Engineer: The target is an Lrp/AsnC ligand binding domain-containing protein from Paracoccus: MRPVFVQFRCTPGKTYEVADAIYDREVVSELYSTSGEYDLLAKVYVPEDEDVGHYLSERLFDIPGINRTLTTMTFRAF

The starting nanobody is: EVQLVESGGGLVQAGGSLRLSCVASGITDEDNLMAWYRQPPGNERDWVATITGENPYYADSVKGRFTVSRDNAKNTLYLQMNSLEPEDTATYYCWDAYNDIWGQGTLVTVSS

Predicted starting complex, target first:
């Protein structure tokens, strides 16, 4: 399992609905509301043998109310 | 009100190519997360491809053969389908996650 971070920008007024839907998918280890250009930040553990883009798209990117996503890969913990 | 209209479906022989279009009426300038799904005859709707920002993502069954792209100036999402197989036969739908709307679908039939 490797951690990736996904930021979500949501349709105005839909952030809580999107957060509830993300949480209900039971794939995120941590989920936060954030300030700035994006509304939500998720930490997701992805199996080492899975394509990250496919894993996230299949499990998270079918939630209505998502405007944009940014996926940040990680390489090394310090 | 936003509407999505798919076009470009039809009958094609295995190994052939088609390009599907999804034209949005209304606001799509925000780089909305958009996707293509397909529903084979008698089966559930399956995910095909997603685009968020400039980044495309694909189901394993279509990776390397299909390309999703969009032209924001024309409010149009594209799906370029190459090396078509009979298993690609389905009604193809586009979806806009921001507005939670679907197009009417366009039928693709791939004959062997």
């Amino acid at each position: 399992m490797r951690p990736v971070f996904v930021q979500f920008r949501c349709t105005p007024g839909k952030t809580y609905e999107v957060a509830d839907a993300i949480y209900d998918r039971e794939v995120v280890s941590e989920l936060y509301s954030t300030s700035g250009e994006y509304d939500l930040l998720a930490k997701v553990y992805v199996p080492e043998d899975e394509d990250v883009g496919h894993y996230l798209s299949e499990r998270l990117f079918d939630i209505p109310g998502i405007n944009r996503t940014l996926t940040t890969m990680t390489f090394r913990a310090f | 009100e936003v509407q999505l209209v798919e076009s470009g479906g039809g009958l094609v022989q295995a190994g052939g190519s088609l390009r599907l279009s999804c034209v949005a009426s209304g606001i799509t300038d925000e780089d909305n997360l958009m996707a293509w799904y397909r529903q084979p005859p008698g089966n559930e709707r399956d995910w095909v491809a997603t685009i968020t920002g400039e980044n495309p993502y694909y189901a394993d069954s279509v990776k390397g053969r299909f390309t999703v792209s969009r032209d924001n100036a024309k409010n149009t999402l594209y799906l370029q389908m190459n090396s078509l197989e009979p298993e690609d036969t389905a009604t193809y739908y586009c979806w806009d996650a921001y507005n939670d709307i679907w197009g009417q679908g366009t039928l693709v039939t791939v004959s062997s």

Where is the site?

Analyst: It spans a target helix carrying Gly53, His54, Ser57 and Glu58, the loop from Phe61 to Ile66, and the strand from Asn67 to Thr69, along with Arg9, Thr11 and Asp51. All structures and outcomes here are computed predictions, not measurements.

Engineer: What does the first candidate, Y58W, do?

Analyst: Tyr58 in the binder's CDR2 only grazes target His54. Predicted affinity is essentially unchanged, so tyrosine stays. Tryptophan is just as peripheral, and new contacts elsewhere, including a salt bridge from binder Asp29 to target Arg9, bring no net benefit.

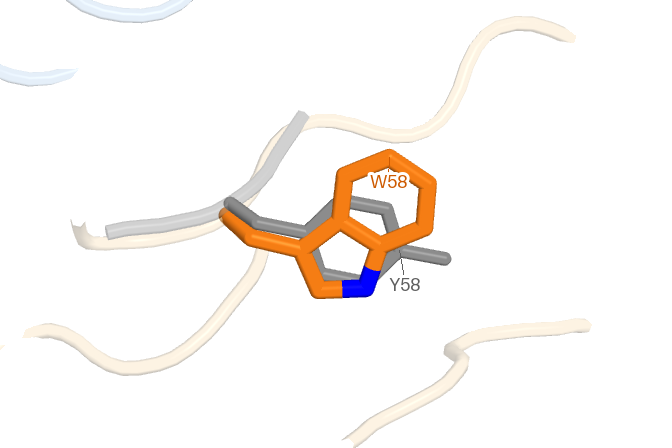
Y58W is shown with the old side chain gray and the new one orange; target residues, blue in close-ups, are too distant to appear. Here and below, any dashes link polar atoms that lie close in one sampled model; the discussion ignores those that don't recur across predictions.

Engineer: And W95K, in CDR3?

Analyst: Trp95 lies against target Asp62, Ile63 and Pro64. Predicted affinity falls sharply, and no reliable pose emerges. Lysine could in principle pair with Asp62, but it probably cannot replace the broad ring covering this loop.

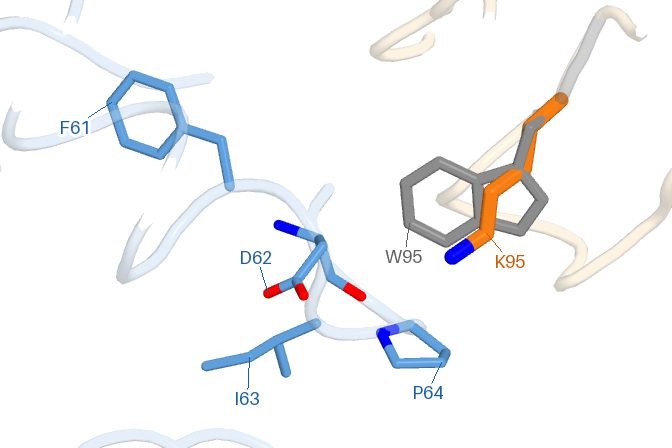
W95K is overlaid on the earlier pose, beside target Asp62, Ile63 and Pro64.

Engineer: What about Y98L?

Analyst: Tyr98 in CDR3 contacts target Thr11, Pro12 and Asn67, and its backbone hydrogen-bonds to Thr11. The mutation is expected to hurt. The modelled complex is too uncertain to show why.

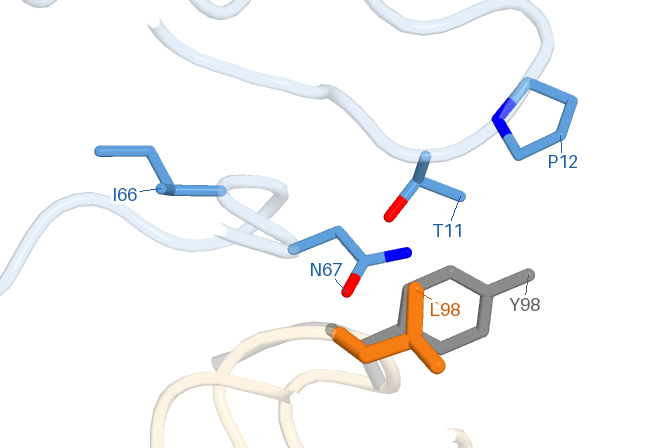
Y98L is shown with target Thr11, Pro12, Ile66 and Asn67.

Engineer: How does L33F fare in CDR1?

Analyst: Leu33 rests on target Phe61 and Ile66 and pairs backbone to backbone with Asn67. Phenylalanine is predicted to destabilize the complex severely. There is no dependable pose, but a rigid ring may be too bulky so close to that backbone pairing.

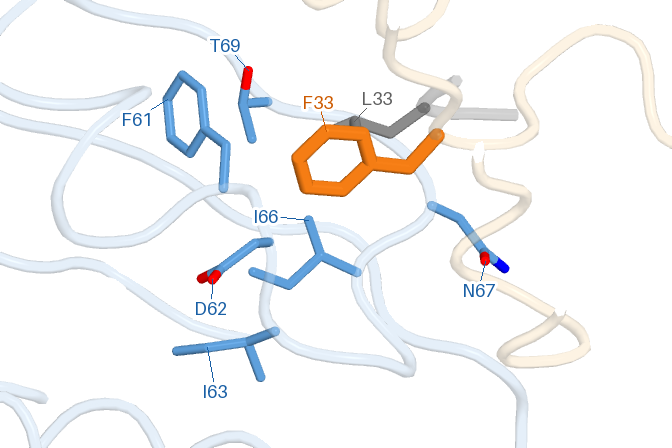
L33F appears among target Phe61, Ile66, Asn67 and Thr69.

Engineer: And Y57L?

Analyst: Tyr57 in CDR2 sits against Gly53 of the target helix. This candidate underperforms in silico, and its placement is uncertain. A flat ring plausibly covers the exposed backbone at a glycine better than a branched side chain does.

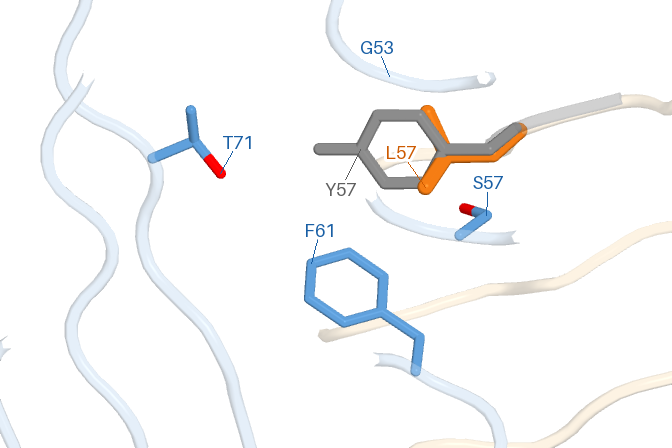
Y57L is drawn with target Gly53, Ser57, Phe61 and Thr71.

Engineer: What happens with T52D?

Analyst: Thr52 in CDR2 hydrogen-bonds to both the backbone and side chain of target Thr69. Predicted affinity rises, and this becomes the parent sequence, the basis for further mutation. Aspartate keeps both bonds and adds packing against Thr69, although binder Leu33 loses target Ile66. A carboxylate may be the better hydrogen-bond acceptor here.

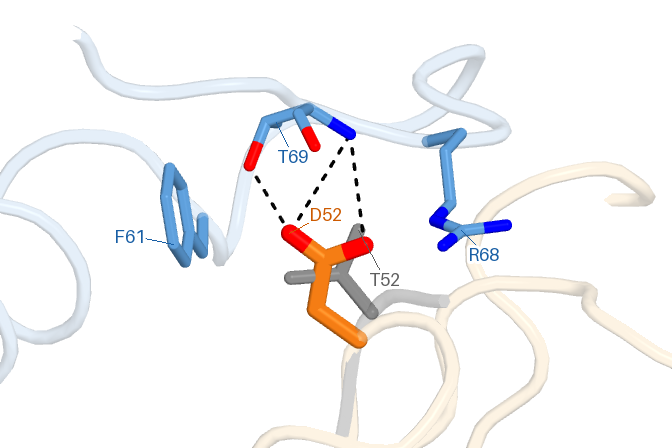
T52D is shown beside target Phe61, Arg68 and Thr69.

Engineer: How about L33M?

Analyst: Leu33's side chain now touches only target Phe61. Methionine is predicted to strengthen binding and is kept. It reaches target Phe61, Ile66 and Asn67 while preserving the backbone bond, probably because a flexible, unbranched chain adapts to this surface. Elsewhere, binder Trp47 loses target His54, and binder Asp60 approaches the like-charged target Glu58.

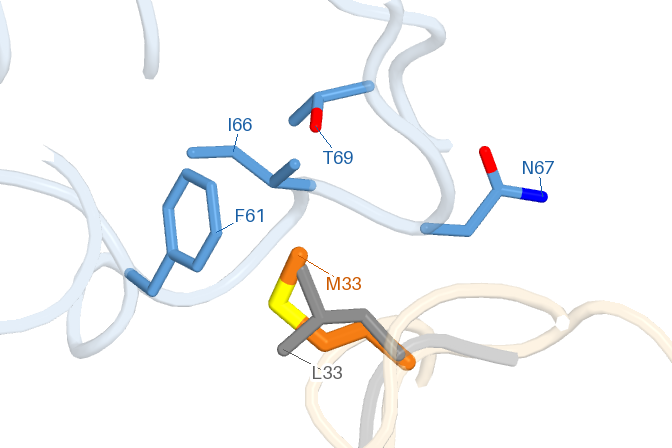
L33M appears with target Phe61, Ile66, Asn67 and Thr69.

Engineer: And next door, N32S?

Analyst: Asn32 makes only glancing contact with target Asn67 in this parent sequence. The candidate performs about equally in silico and is set aside. Serine also just brushes Asn67, while binder Met33 loses target Ile66. The asparagine side chain seems to contribute little here.

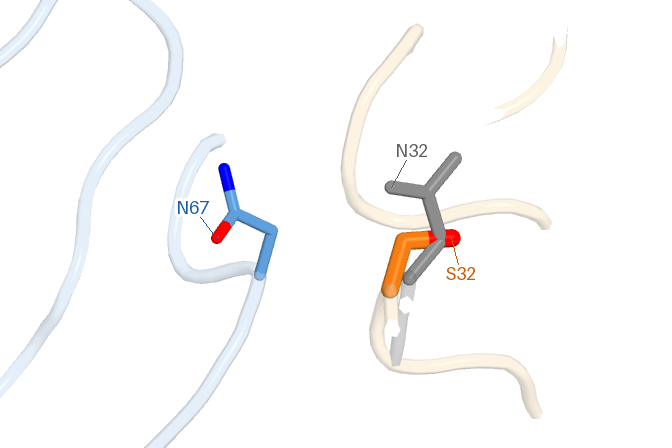
N32S is shown next to target Asn67.

Engineer: What does G53W do?

Analyst: The binder's own Gly53, in CDR2, scarcely reaches target Arg68. Predicted affinity holds level, so glycine remains. Tryptophan lies against Arg68, but that arginine's salt bridge with binder Asp31 disappears, so gain and loss may cancel.

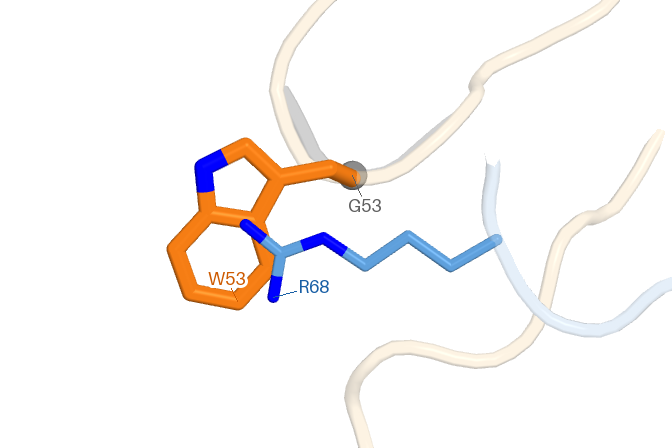
G53W is drawn beside target Arg68.

Engineer: What about W95Y?

Analyst: Trp95 still covers target Asp62, Ile63 and Pro64. Tyrosine is predicted to weaken binding greatly. It retains only Pro64, and a new contact between binder Tyr37 and target Asp62 does not compensate. Apparently this loop needs the full breadth of tryptophan's double ring.

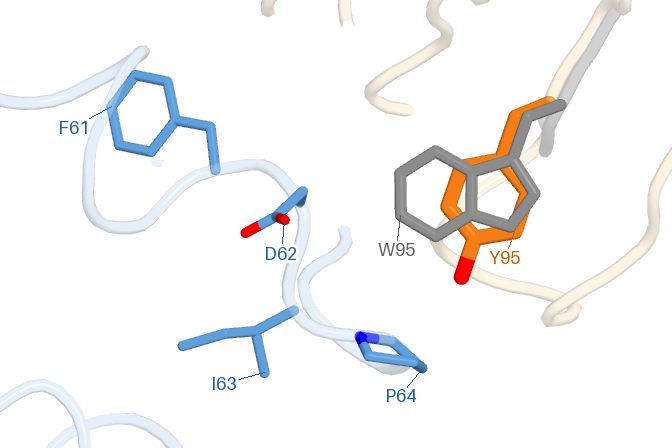
W95Y appears with target Phe61, Asp62, Ile63 and Pro64.

Engineer: And D100L?

Analyst: Asp100 in CDR3 leans on target Pro64. Predicted affinity falls steeply. Leucine still touches Pro64, but binder Trp95 loses target Asp62 and Ile63, and binder Ala97 trades its backbone bond with target Gly65 for one to Thr11. A hydrophobic residue here may shift how CDR3 sits.

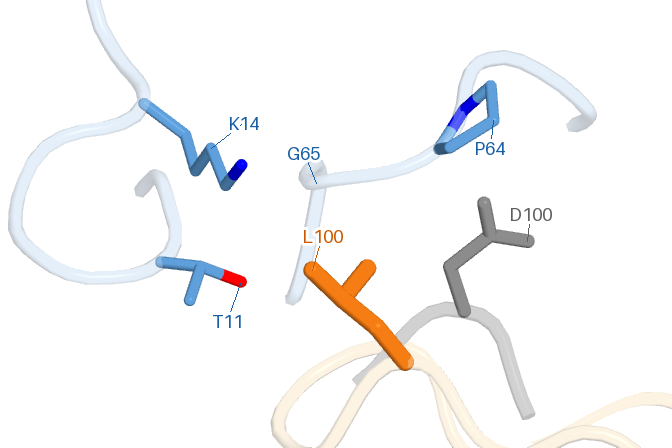
D100L is shown with target Thr11, Lys14, Pro64 and Gly65.

Engineer: How does Y98A fare?

Analyst: Tyr98 meets target Thr11, Pro12 and Asn67. Alanine outperforms it in silico and joins the parent sequence. The backbone bond to Thr11 and the Asn67 contact survive, suggesting the ring is dispensable. Size alone cannot explain this, since leucine is predicted to hurt; its branched shape may fit poorly.

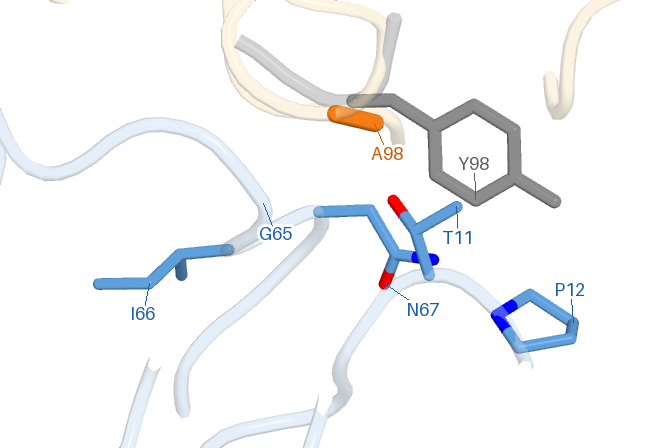
Y98A is drawn among target Thr11, Pro12, Gly65 and Asn67.

Engineer: What about D52V together with A98Y?

Analyst: Asp52 hydrogen-bonds to target Thr69, while Ala98 contacts target Thr11 and Asn67. The pair is expected to hurt badly. Valine touches target Phe61 but loses the Thr69 bonds, and tyrosine resumes its former contacts. Restoring tyrosine alone would only undo the previous gain, so valine probably adds to the damage.

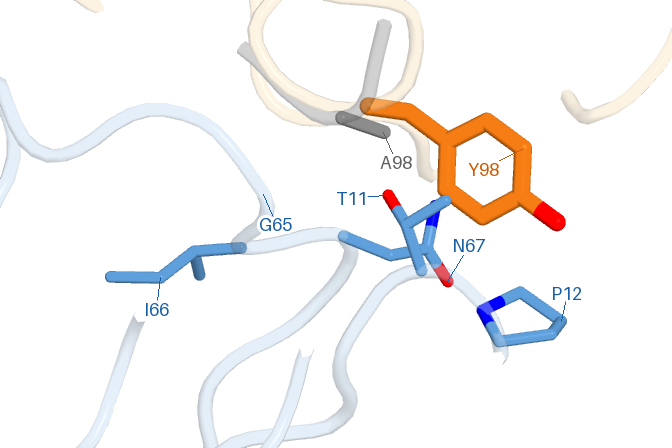
A98Y is shown with target Thr11, Pro12, Gly65 and Asn67.

Engineer: And A97S with D100N?

Analyst: In CDR3, Ala97 pairs with the backbone of target Gly65, and Asp100 touches target Pro64. Together the mutations are predicted to stabilize the complex, and both carry forward. Serine keeps the pairing and adds hydrogen bonds to the target backbone at Ile63, Gly65 and Ile66. Asparagine stays on Pro64, while binder Ala98 loses target Asn67. A small hydroxyl plausibly suits the loop's exposed backbone, but neither mutation can be credited alone.

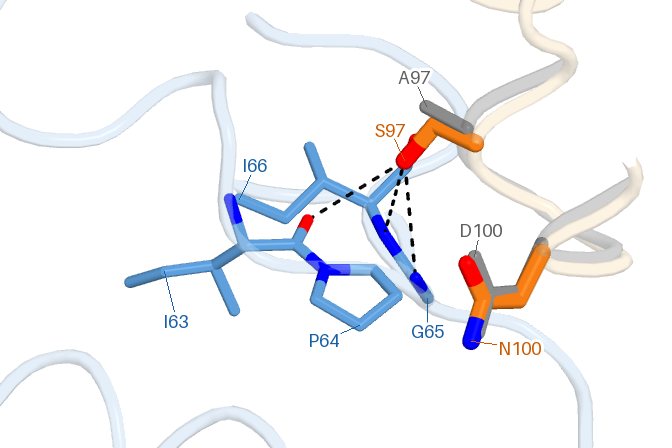
A97S and D100N appear beside target Ile63, Pro64, Gly65 and Ile66.

Engineer: What does D52I do?

Analyst: Asp52 now forms a salt bridge with target Arg68 as well as its bonds to Thr69. The candidate underperforms by a wide margin in silico. The binder adopts a different pose, with isoleucine against target Met73. As with valine, a nonpolar side chain cannot supply the hydrogen bonds that likely anchor CDR2.

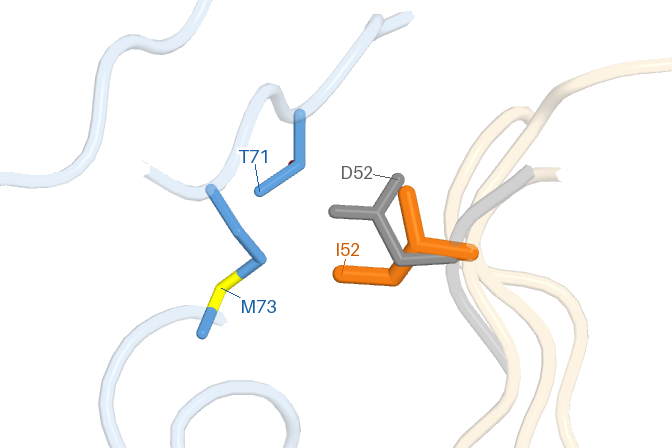
D52I is shown near target Thr71 and Met73, with the earlier binder overlaid on the new pose.

Engineer: How about N32L with M33L?

Analyst: Asn32 now hydrogen-bonds to target Arg9 and touches Asn67, while Met33 covers target Phe61 and Ile66. Predicted affinity hardly moves, and the parent sequence stands. The leucines keep Asn67 and Phe61 but give up Arg9 and Ile66. Among other shifts, binder Asp31 loses its salt bridge to target Arg68, and binder Lys63 gains one to target Asp51. These changes may offset each other.

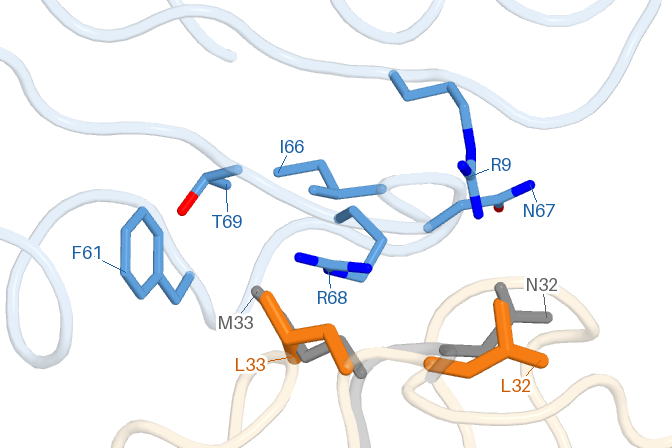
N32L and M33L are drawn with target Arg9, Phe61, Ile66 and Asn67.

Engineer: And N32Y with N100D?

Analyst: Asn32 engages target Arg9 and Asn67, and Asn100 rests on target Pro64. This combination is predicted to weaken binding. The new residues keep the packing, but the Arg9 bond goes, as do hydrogen bonds from binder Tyr58 and Asp60 to target His54 and from binder Ser97's side chain to target Gly65. Either mutation could be responsible.

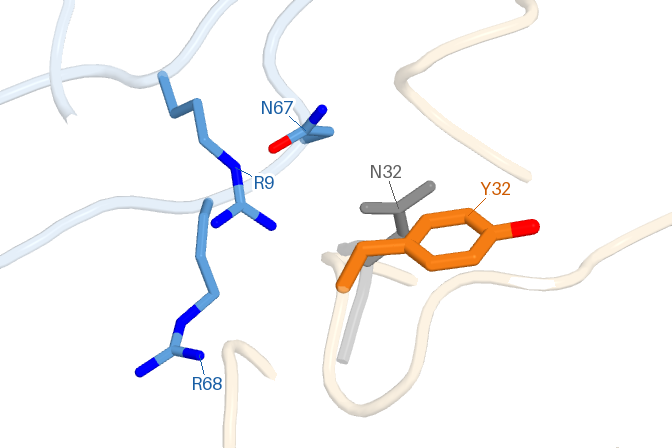
N32Y appears with target Arg9, Asn67 and Arg68.

Engineer: What happens with M33V?

Analyst: Met33 spans target Phe61 and Ile66. Predicted affinity falls markedly. Valine keeps Ile66 and the backbone bond to target Asn67 but loses Phe61, and binder Asp31 no longer lies against target Arg68. Valine is probably too short, since both leucine and methionine reach Phe61.

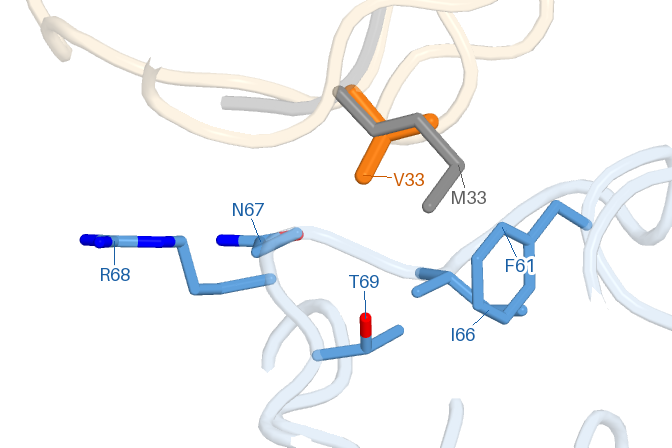
M33V is shown among target Phe61, Ile66, Asn67 and Arg68.

Engineer: Which design is best overall?

Analyst: The one carrying L33M, T52D, A97S, Y98A and D100N, which far outperforms the start in silico and has a confidently predicted interface: EVQLVESGGGLVQAGGSLRLSCVASGITDEDNMMAWYRQPPGNERDWVATIDGENPYYADSVKGRFTVSRDNAKNTLYLQMNSLEPEDTATYYCWDSANNIWGQGTLVTVSS

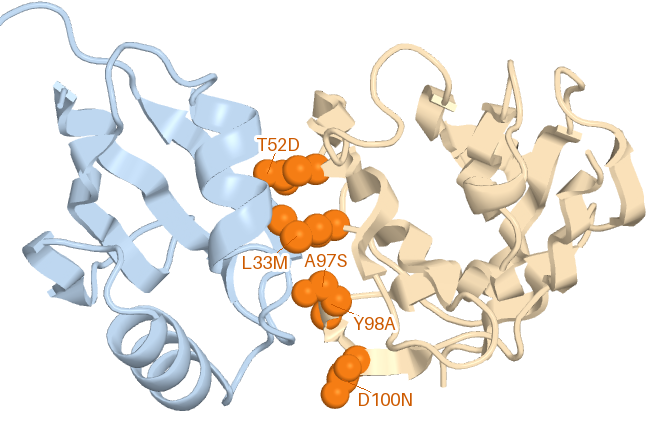
The whole final complex shows the target in pale blue and the binder in pale orange, with side chains that differ from the start as orange spheres.

Engineer: So what does this target want from a binder?

Analyst: The predictions favor close packing on its loop and hydrogen bonds to its backbone. For packing, they favor binder Trp95 over target Asp62 to Pro64, and methionine at binder position 33 against target Phe61 and Ile66, with leucine tolerated. For polar anchoring, they favor binder Asp52 facing target Arg68 and Thr69, and the CDR3 pair Ser97 and Asn100 along the loop. Alanine suffices at binder position 98, whose backbone bonds to target Thr11, while binder Tyr57 is worth keeping against the helix.

They disfavor lysine or tyrosine at binder position 95, phenylalanine or valine at 33, branched nonpolar residues at 52, and leucine at 57, 98 or 100. Tryptophan at 53 or 58 offers no predicted gain.